Target, an acyl carrier protein from Eubacteriales: MANGNERLSYKDIEDKFKELMVEYAIVTVPPEEINMDEKIENTFVNSILFIKIVVALETEFQFEFEDEDLNADSYTTLHDIVRYVENKIKSKGTL

Starting nanobody (VHH): QVQLQESGGGLVQPGGSLRLSCAASGTTSGLLFVGWYRQAPGKERELVASILDDDETLYAESVEGRFTISRDNVKNTLYLQMNSLKPEDTAMYYCRDLIAGSWGQGTQVTVSS

Co-folded model of the target and the binder:
Amino acid sequence: MANGNERLSYKDIEDKFKELMVEYAIVTVPPEEINMDEKIENTFVNSILFIKIVVALETEFQFEFEDEDLNADSYTTLHDIVRYVENKIKSKGTL
Amino acid sequence: QVQLQESGGGLVQPGGSLRLSCAASGTTSGLLFVGWYRQAPGKERELVASILDDDETLYAESVEGRFTISRDNVKNTLYLQMNSLKPEDTAMYYCRDLIAGSWGQGTQVTVSS
């Protein structure tokens, strides 16, 4: 039930992202303490953790990452992941 | 070069069951992050189910409780057991290896009364 009732904002996506980061034990702090300016390499210390969040985001928001974007090196900060998701959701909604 | 081949699709009545298989070749690490996706006519492709390296499984809400994803890393094969099939499950089903970024060519599932 992704966009049926209202348009998701960046903040809505960011909030869910933080919940998923905690749920999948990517971070050990509460969601409200997650620093979104944190560098990808400090958070995703191996590709296994990154792919876990990818799968979680695909499931939650019902979209798929492009094959070339399945690499943590495509992103600089945690904000960049949320922006990617926002852009993918907006593209899906307008198509 | 990981190559994926789906099989097991077909025509089935509502309430029926099918088991899909996805055979992988060319993998050196086995199937670590793999999933099933589907595309119904006139719709965008959607995630159906995923299985992670630690065997945790994730399901789209529309199939939870009816579909079961599993894998056999001795045979390098991914499975999707589909029970209680509905007409809205009609779609081309694809498997994907998220480490390799590879897709299969798909197998058709048609649920028709």

The site centers on the target's helical stretch from Ser47 to Thr59, flanked by Tyr24 and an acidic loop spanning Glu64 to Asn71. Binder Phe33, Leu52 and Leu58 cover hydrophobic parts of the helix, while binder Tyr37, Arg45, Arg96 and Trp103 engage a cluster formed by target Glu58, Glu64 and Asp67. Numbering is sequential along each chain and follows no antibody scheme. All structures and binding outcomes are computed predictions, not measurements.

## Trial 1: F33Y and D53W

Combining F33Y in CDR1 with D53W in CDR2 is predicted to impair binding. Binder Phe33 rests against target Ile48, Ile51 and Lys52, and binder Asp53 grazes the same patch. Added bulk may crowd the helix, but the variant has no reliable pose to confirm this. The starting design remains the current lead.

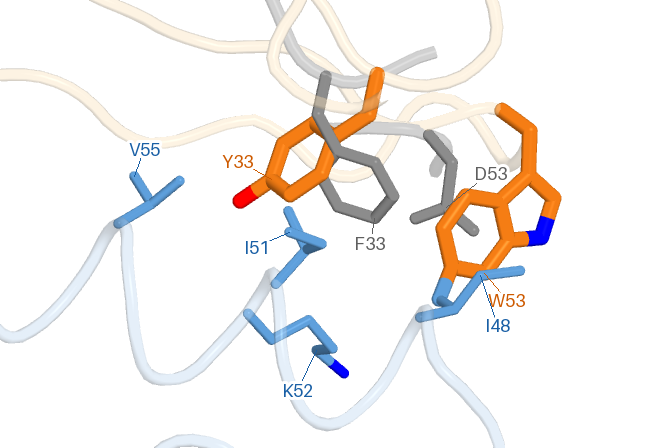
F33Y and D53W beside target Ile48, Ile51 and Lys52, with old side chains gray, new ones orange and target residues blue. Only one of the repeated predictions is pictured each time, with dashes for its possible hydrogen bonds; some don't hold up in repeat predictions, and the text doesn't count them.

## Trial 2: Y59E and R96M

With Y59E in CDR2 and R96M in CDR3, predicted affinity falls. Binder Tyr59 is peripheral, but Arg96 forms salt bridges with target Glu58 and Asp67 and hydrogen-bonds to the Phe65 backbone. Methionine cannot reproduce this chemistry, a likely explanation, although the variant cannot be placed confidently.

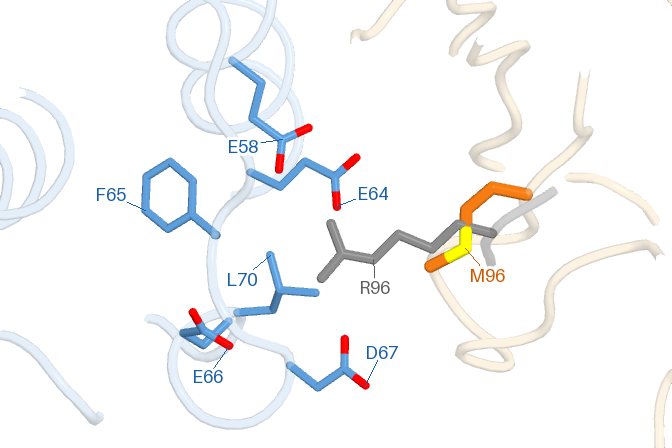
R96M near target Glu58, Phe65 and Asp67.

## Trial 3: L52R and Y59D

The modelled interaction gets weaker with the CDR2 substitutions L52R and Y59D. Binder Leu52 covers target Val55, a hydrophobic partner that probably suits arginine poorly. No dependable pose emerges, and the new aspartate may also contribute.

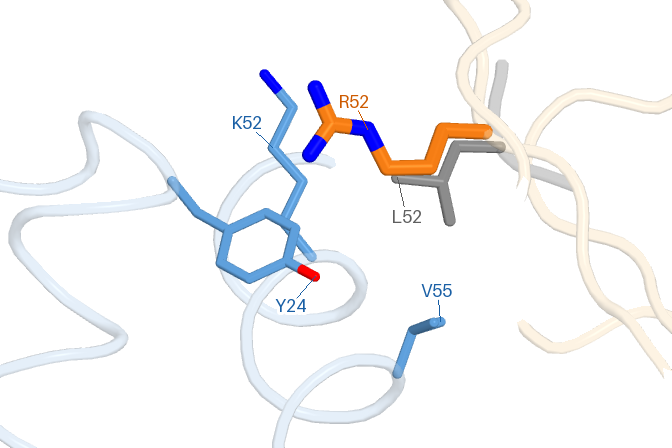
L52R near target Tyr24, Lys52 and Val55.

## Trial 4: S50G and L58G

S50G with L58G, both in CDR2, is computed to be unfavorable. Binder Leu58 lies against target Tyr24 and Val55, while binder Ser50 only brushes Val55. Glycines remove these side chains and may loosen the backbone, though the resulting arrangement is uncertain.

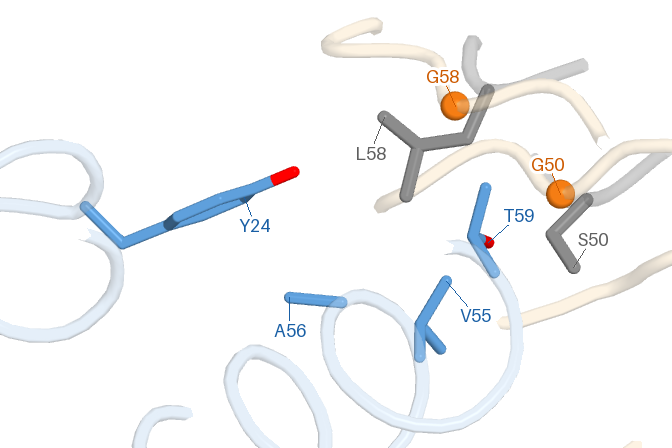
L58G and S50G near target Tyr24, Val55 and Thr59.

## Trial 5: S29G and L98Y

Predicted affinity rises with S29G in CDR1 and L98Y in CDR3. Binder Leu98 contacts target Leu70; tyrosine keeps that contact, extends to target Ile51, Val54, Val55 and Glu58, and hydrogen-bonds to Glu58. A ring tipped with a hydroxyl appears to suit this hydrophobic surface with its acidic edge. Binder Tyr37 also gains contact with target Glu64.

Binder residue 29 has no stable target contact in either form, so L98Y is the likelier cause, although it is not tested alone. Both substitutions are carried into the current lead.

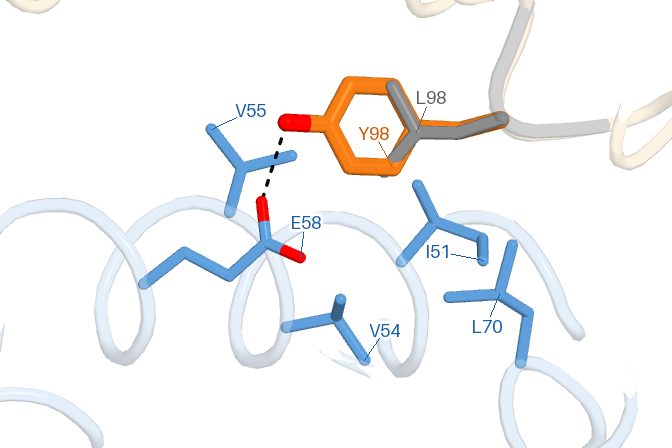
L98Y among target Ile51, Val54, Val55, Glu58 and Leu70.

## Trial 6: T28I and Y98W

T28I in CDR1 with Y98W leaves predicted affinity about unchanged. Binder Trp98 retains the hydrogen bond to target Glu58 and most of tyrosine's contacts, except Val54, while binder residue 28 stays off the interface. Binder Asp53 gains a salt bridge to target Lys52, and binder Leu58 loses target Val55. Another large aromatic donor seems tolerated here, but the current lead keeps Thr28 and Tyr98.

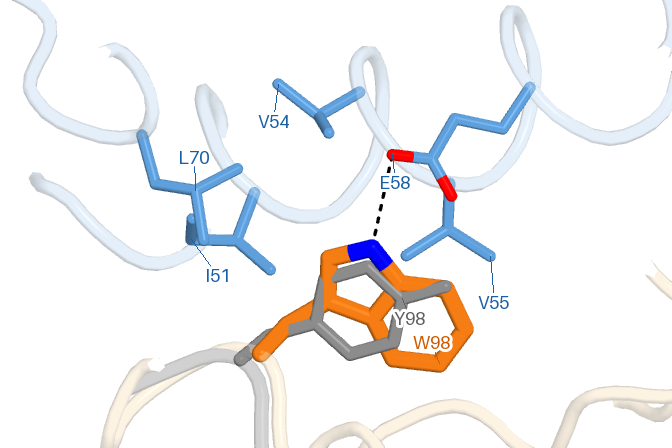
Y98W among target Ile51, Val54, Val55, Glu58 and Leu70.

## Trial 7: I99L and G101R

The variant with I99L and G101R in CDR3 is predicted to bind much more tightly. Binder Gly101 scarcely reaches target Asp67 and Leu70. Arginine lies along both and hydrogen-bonds to the Leu70 backbone and to target Asn71, and its length and positive charge plausibly complement this acidic loop.

Binder residue 99 remains marginal, with leucine skimming target Ser47 and Ile48 as well as Ile51. Binder Glu56 gains a hydrogen bond to target Tyr24. The contacts point toward G101R without isolating it, and both substitutions join the current lead.

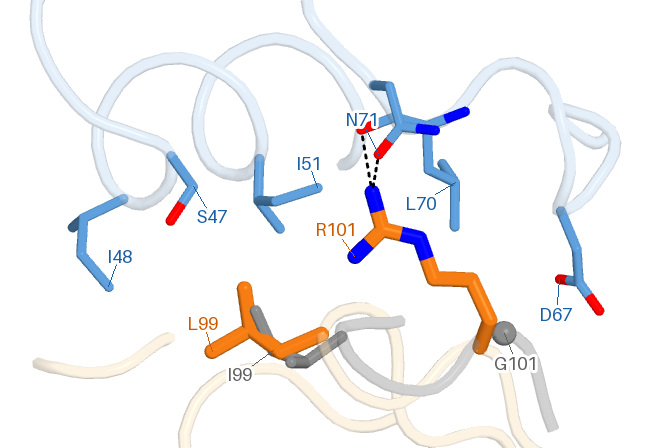
G101R and I99L near target Ile51, Asp67, Leu70 and Asn71.

## Trial 8: E56Y and Y98R

Predicted affinity falls sharply with E56Y in CDR2 and Y98R. Binder Arg98 gives up tyrosine's hydrophobic helix contacts to engage target Glu58, Asp67 and the Phe65 backbone. Binder Arg96 loses its bonds to Glu58 and Phe65, and binder Tyr37 its bond to Glu58, suggesting competition for the same partners. A new hydrogen bond from binder Tyr56 to target Glu23 does not compensate.

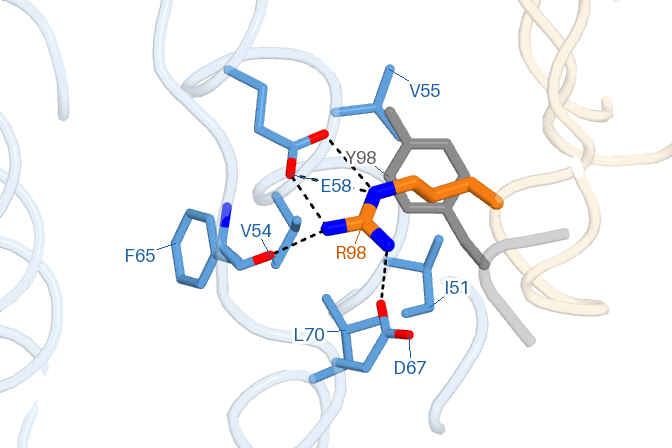
Y98R near target Glu58, Phe65, Asp67 and Leu70.

## Trial 9: L52I and E56M

L52I with E56M is computed to be strongly unfavorable. Binder Ile52 keeps target Val55 but loses Tyr24. Binder Met56 touches target Tyr24 and Lys52 without glutamate's hydrogen bond, and the bond from binder Arg101 to target Asn71 also disappears. A poorer fit around Tyr24 may unsettle the wider interface.

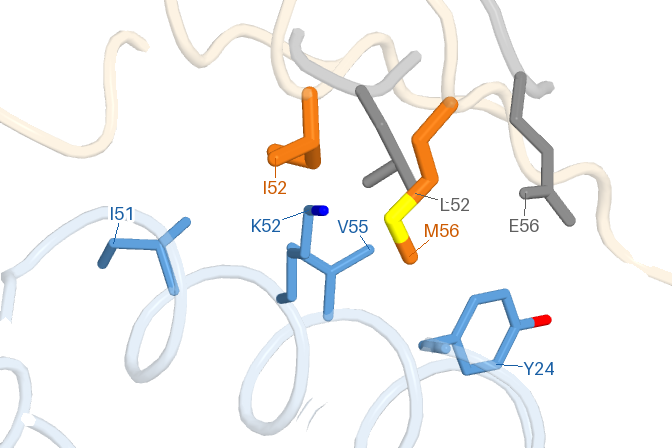
L52I and E56M near target Tyr24, Lys52 and Val55.

## Trial 10: E56W and L58M

With E56W and L58M, the modelled interaction gets much weaker. Binder Leu58 contacts target Thr59 in the current lead, and methionine adds target Tyr24, Val55 and Ala56. However, binder Trp56 lacks the hydrogen bond to Tyr24, and binder Tyr37 and Arg101 lose packing against target Glu64 and Leu70, respectively. These losses may outweigh the added hydrophobic contact.

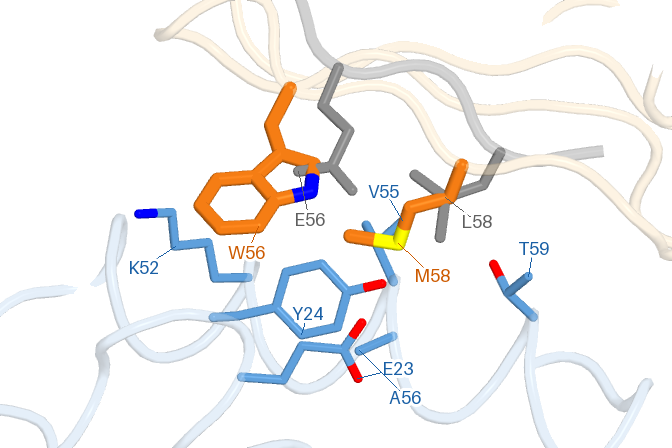
L58M and E56W near target Tyr24, Val55, Ala56 and Thr59.

## Trial 11: R96L and L99V

R96L with L99V is predicted to impair binding severely. Binder Leu99 makes only glancing contact, whereas replacing Arg96 removes the charge paired with target Glu58 and Asp67. That loss is the more plausible cause, though no trustworthy pose is available.

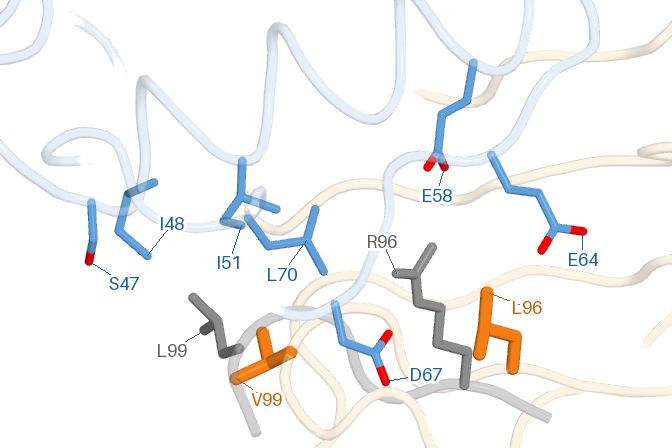
R96L and L99V near target Ile48, Ile51, Glu58 and Asp67.

## Trial 12: Y59E and R96W

The variant carrying Y59E and R96W is predicted to bind far more weakly. Binder Trp96 merely grazes target Asp67, forfeiting arginine's salt bridges and backbone hydrogen bond. Binder Tyr98 and Trp103 also lose contact with target Leu70 and Glu64, respectively. Binder residue 59 stays peripheral, so the result suggests that bulk cannot replace charge at position 96.

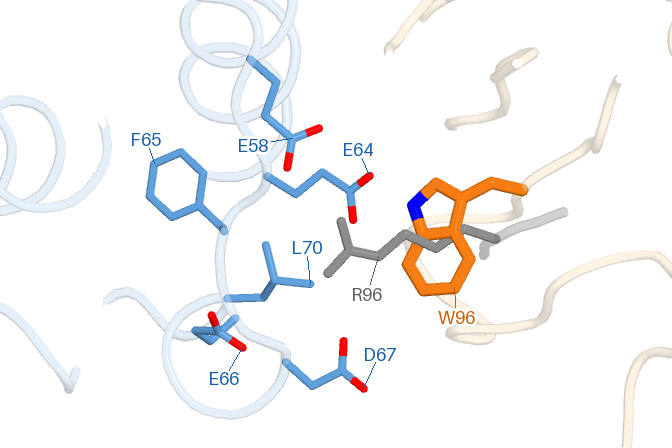
R96W near target Glu58, Glu64, Phe65 and Asp67.

## Trial 13: S50G and L58P

Predicted affinity falls steeply with S50G and L58P. The pair replaces the binder leucine resting on target Thr59 and the serine near target Val55. Proline and glycine could distort the binder's backbone here, but the complex is too uncertain to show how.

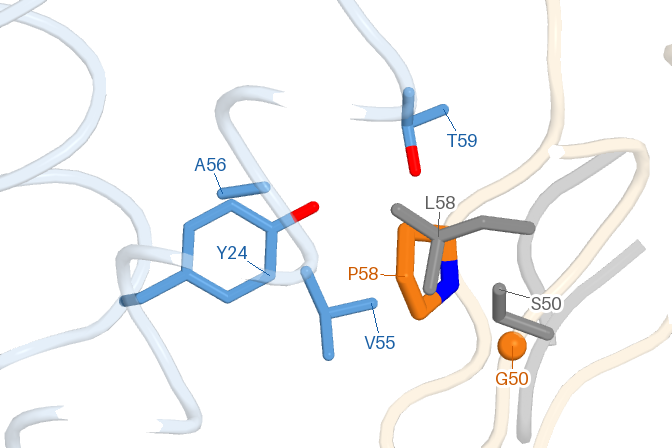
L58P and S50G near target Tyr24, Val55 and Thr59.

## Trial 14: F33H and L58Q

Together, F33H and L58Q make the modelled interaction much weaker. Binder His33 keeps target Ile48 and Ile51 but loses Lys52. Binder Gln58 leaves target Thr59 for Val55 and Tyr24, hydrogen-bonding to the latter, while binder Glu56 loses its own bond to Tyr24. Both replacements are more polar and may cover the helix less effectively.

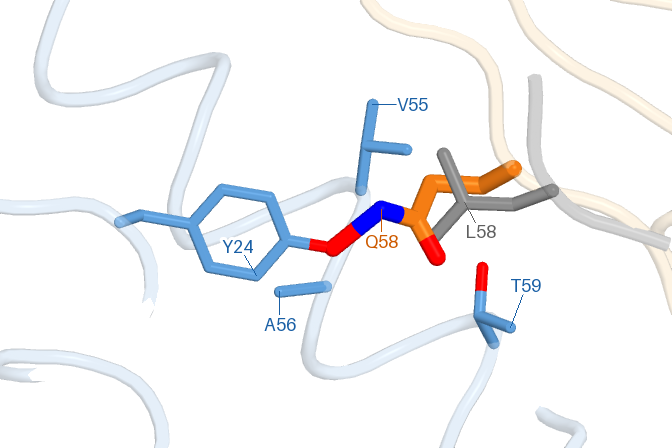
L58Q near target Tyr24, Val55 and Thr59.

## Trial 15: S50F and Y59F

S50F with Y59F is computed to be highly unfavorable. Binder Phe50 makes fuller contact with target Val55 than serine does, and binder residue 59 still hardly reaches target Thr59. Yet binder Arg96 loses its bonds to target Glu58 and Phe65, and binder Glu56 its bond to target Tyr24. The new ring at position 50 may push the surfaces out of register.

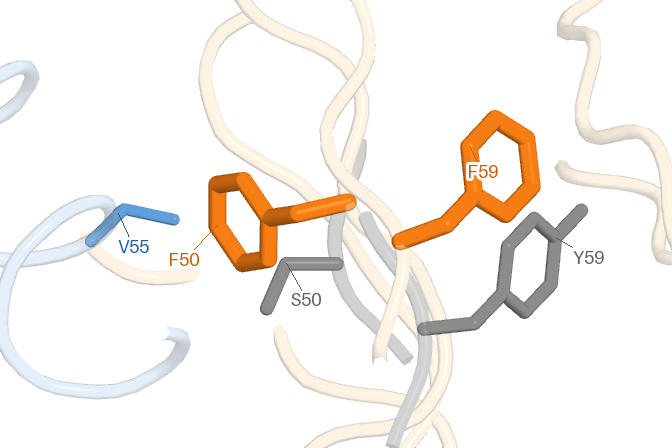
S50F and Y59F with target Val55.

## Trial 16: E56D and Y98W

Predicted affinity falls with E56D and Y98W. The shorter binder Asp56 loses the hydrogen bond and most contact with target Tyr24. Binder Trp98 still bonds to target Glu58 but loses Val54 and Leu70, and binder Trp103 loses its bond to target Asp67. Tryptophan's tolerance in trial 6 casts suspicion on E56D, although the surrounding CDR3 now differs.

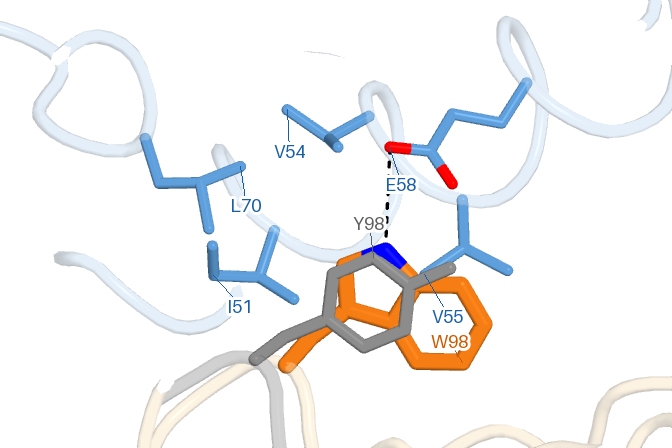
Y98W near target Val54, Glu58 and Leu70.

## Trial 17: L58Q and R96Y

L58Q with R96Y is predicted to impair binding greatly. Tyrosine cannot supply binder Arg96's salt bridges to target Glu58 and Asp67, and glutamine replaces a hydrophobic contact with target Thr59. Either could matter, and no credible pose separates them.

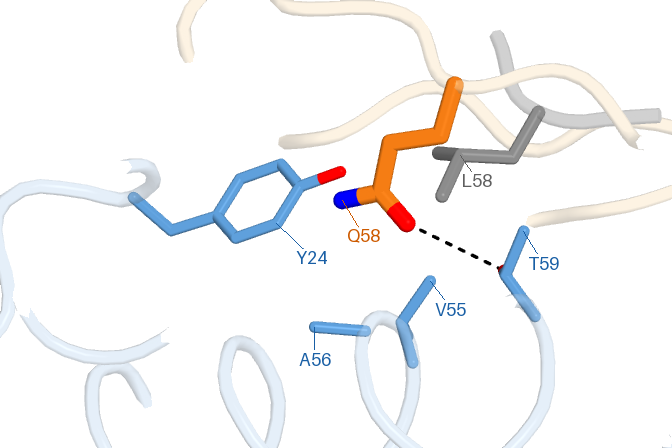
L58Q beside target Tyr24, Val55, Ala56 and Thr59.

## Trial 18: F33Y and Y59L

The modelled interaction gets weaker with F33Y and Y59L. Binder Tyr33 meets target Ile48, Ile51 and Lys52 just as phenylalanine does, binder residue 59 remains marginal, and binder Leu99 gains firmer contact with Ile48. The contacts do not explain the decline, and neither substitution is kept.

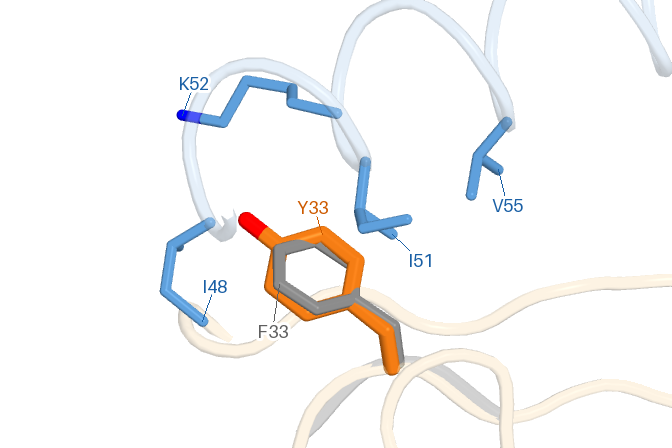
F33Y near target Ile48, Ile51 and Lys52.

## The best design and what the target favors

The best design carries S29G, L98Y, I99L and G101R. It is predicted to bind much more tightly than the starting nanobody, with moderate confidence in the modelled interface.

Final sequence: QVQLQESGGGLVQPGGSLRLSCAASGTTGGLLFVGWYRQAPGKERELVASILDDDETLYAESVEGRFTISRDNVKNTLYLQMNSLKPEDTAMYYCRDYLARSWGQGTQVTVSS

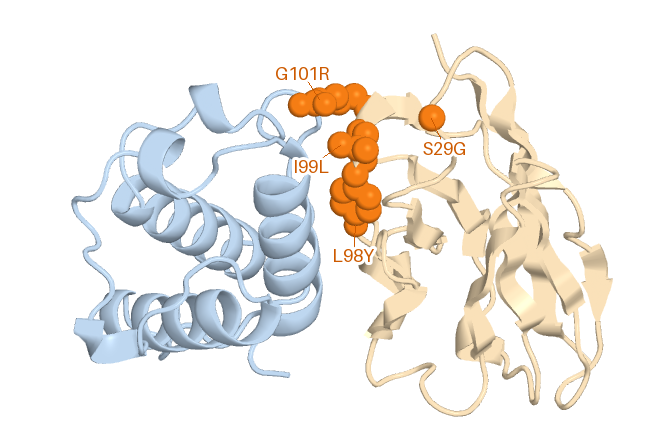
The final complex, with the target pale blue, the binder pale orange and the side chains that differ from the start as orange spheres.

The predictions favor a binder that covers the hydrophobic helix and brings positive charge to the acidic residues beside it. In CDR3, this means Arg96 bridging target Glu58 and Asp67, an aromatic hydrogen-bond donor such as Tyr98 against the helix, and Arg101 reaching target Leu70 and Asn71. The binder's framework residues Tyr37, Arg45, Leu47 and Trp103 support this region but are not varied. Elsewhere on the binder, the favored side chains are hydrophobic Phe33, Leu52 and Leu58, a small Ser50, and Glu56, which hydrogen-bonds to target Tyr24 despite the like charge of nearby target Glu23.

The predictions disfavor uncharged residues at binder position 96, a competing arginine at 98, bulk at 50, glycine, proline or glutamine at 58, and replacements at 56 that give up the bond to target Tyr24. Because every trial pairs substitutions, these preferences for individual positions remain inferences. Added contacts appear to help when the network around target Glu58 and Asp67 stays intact, but they do not by themselves ensure higher predicted affinity.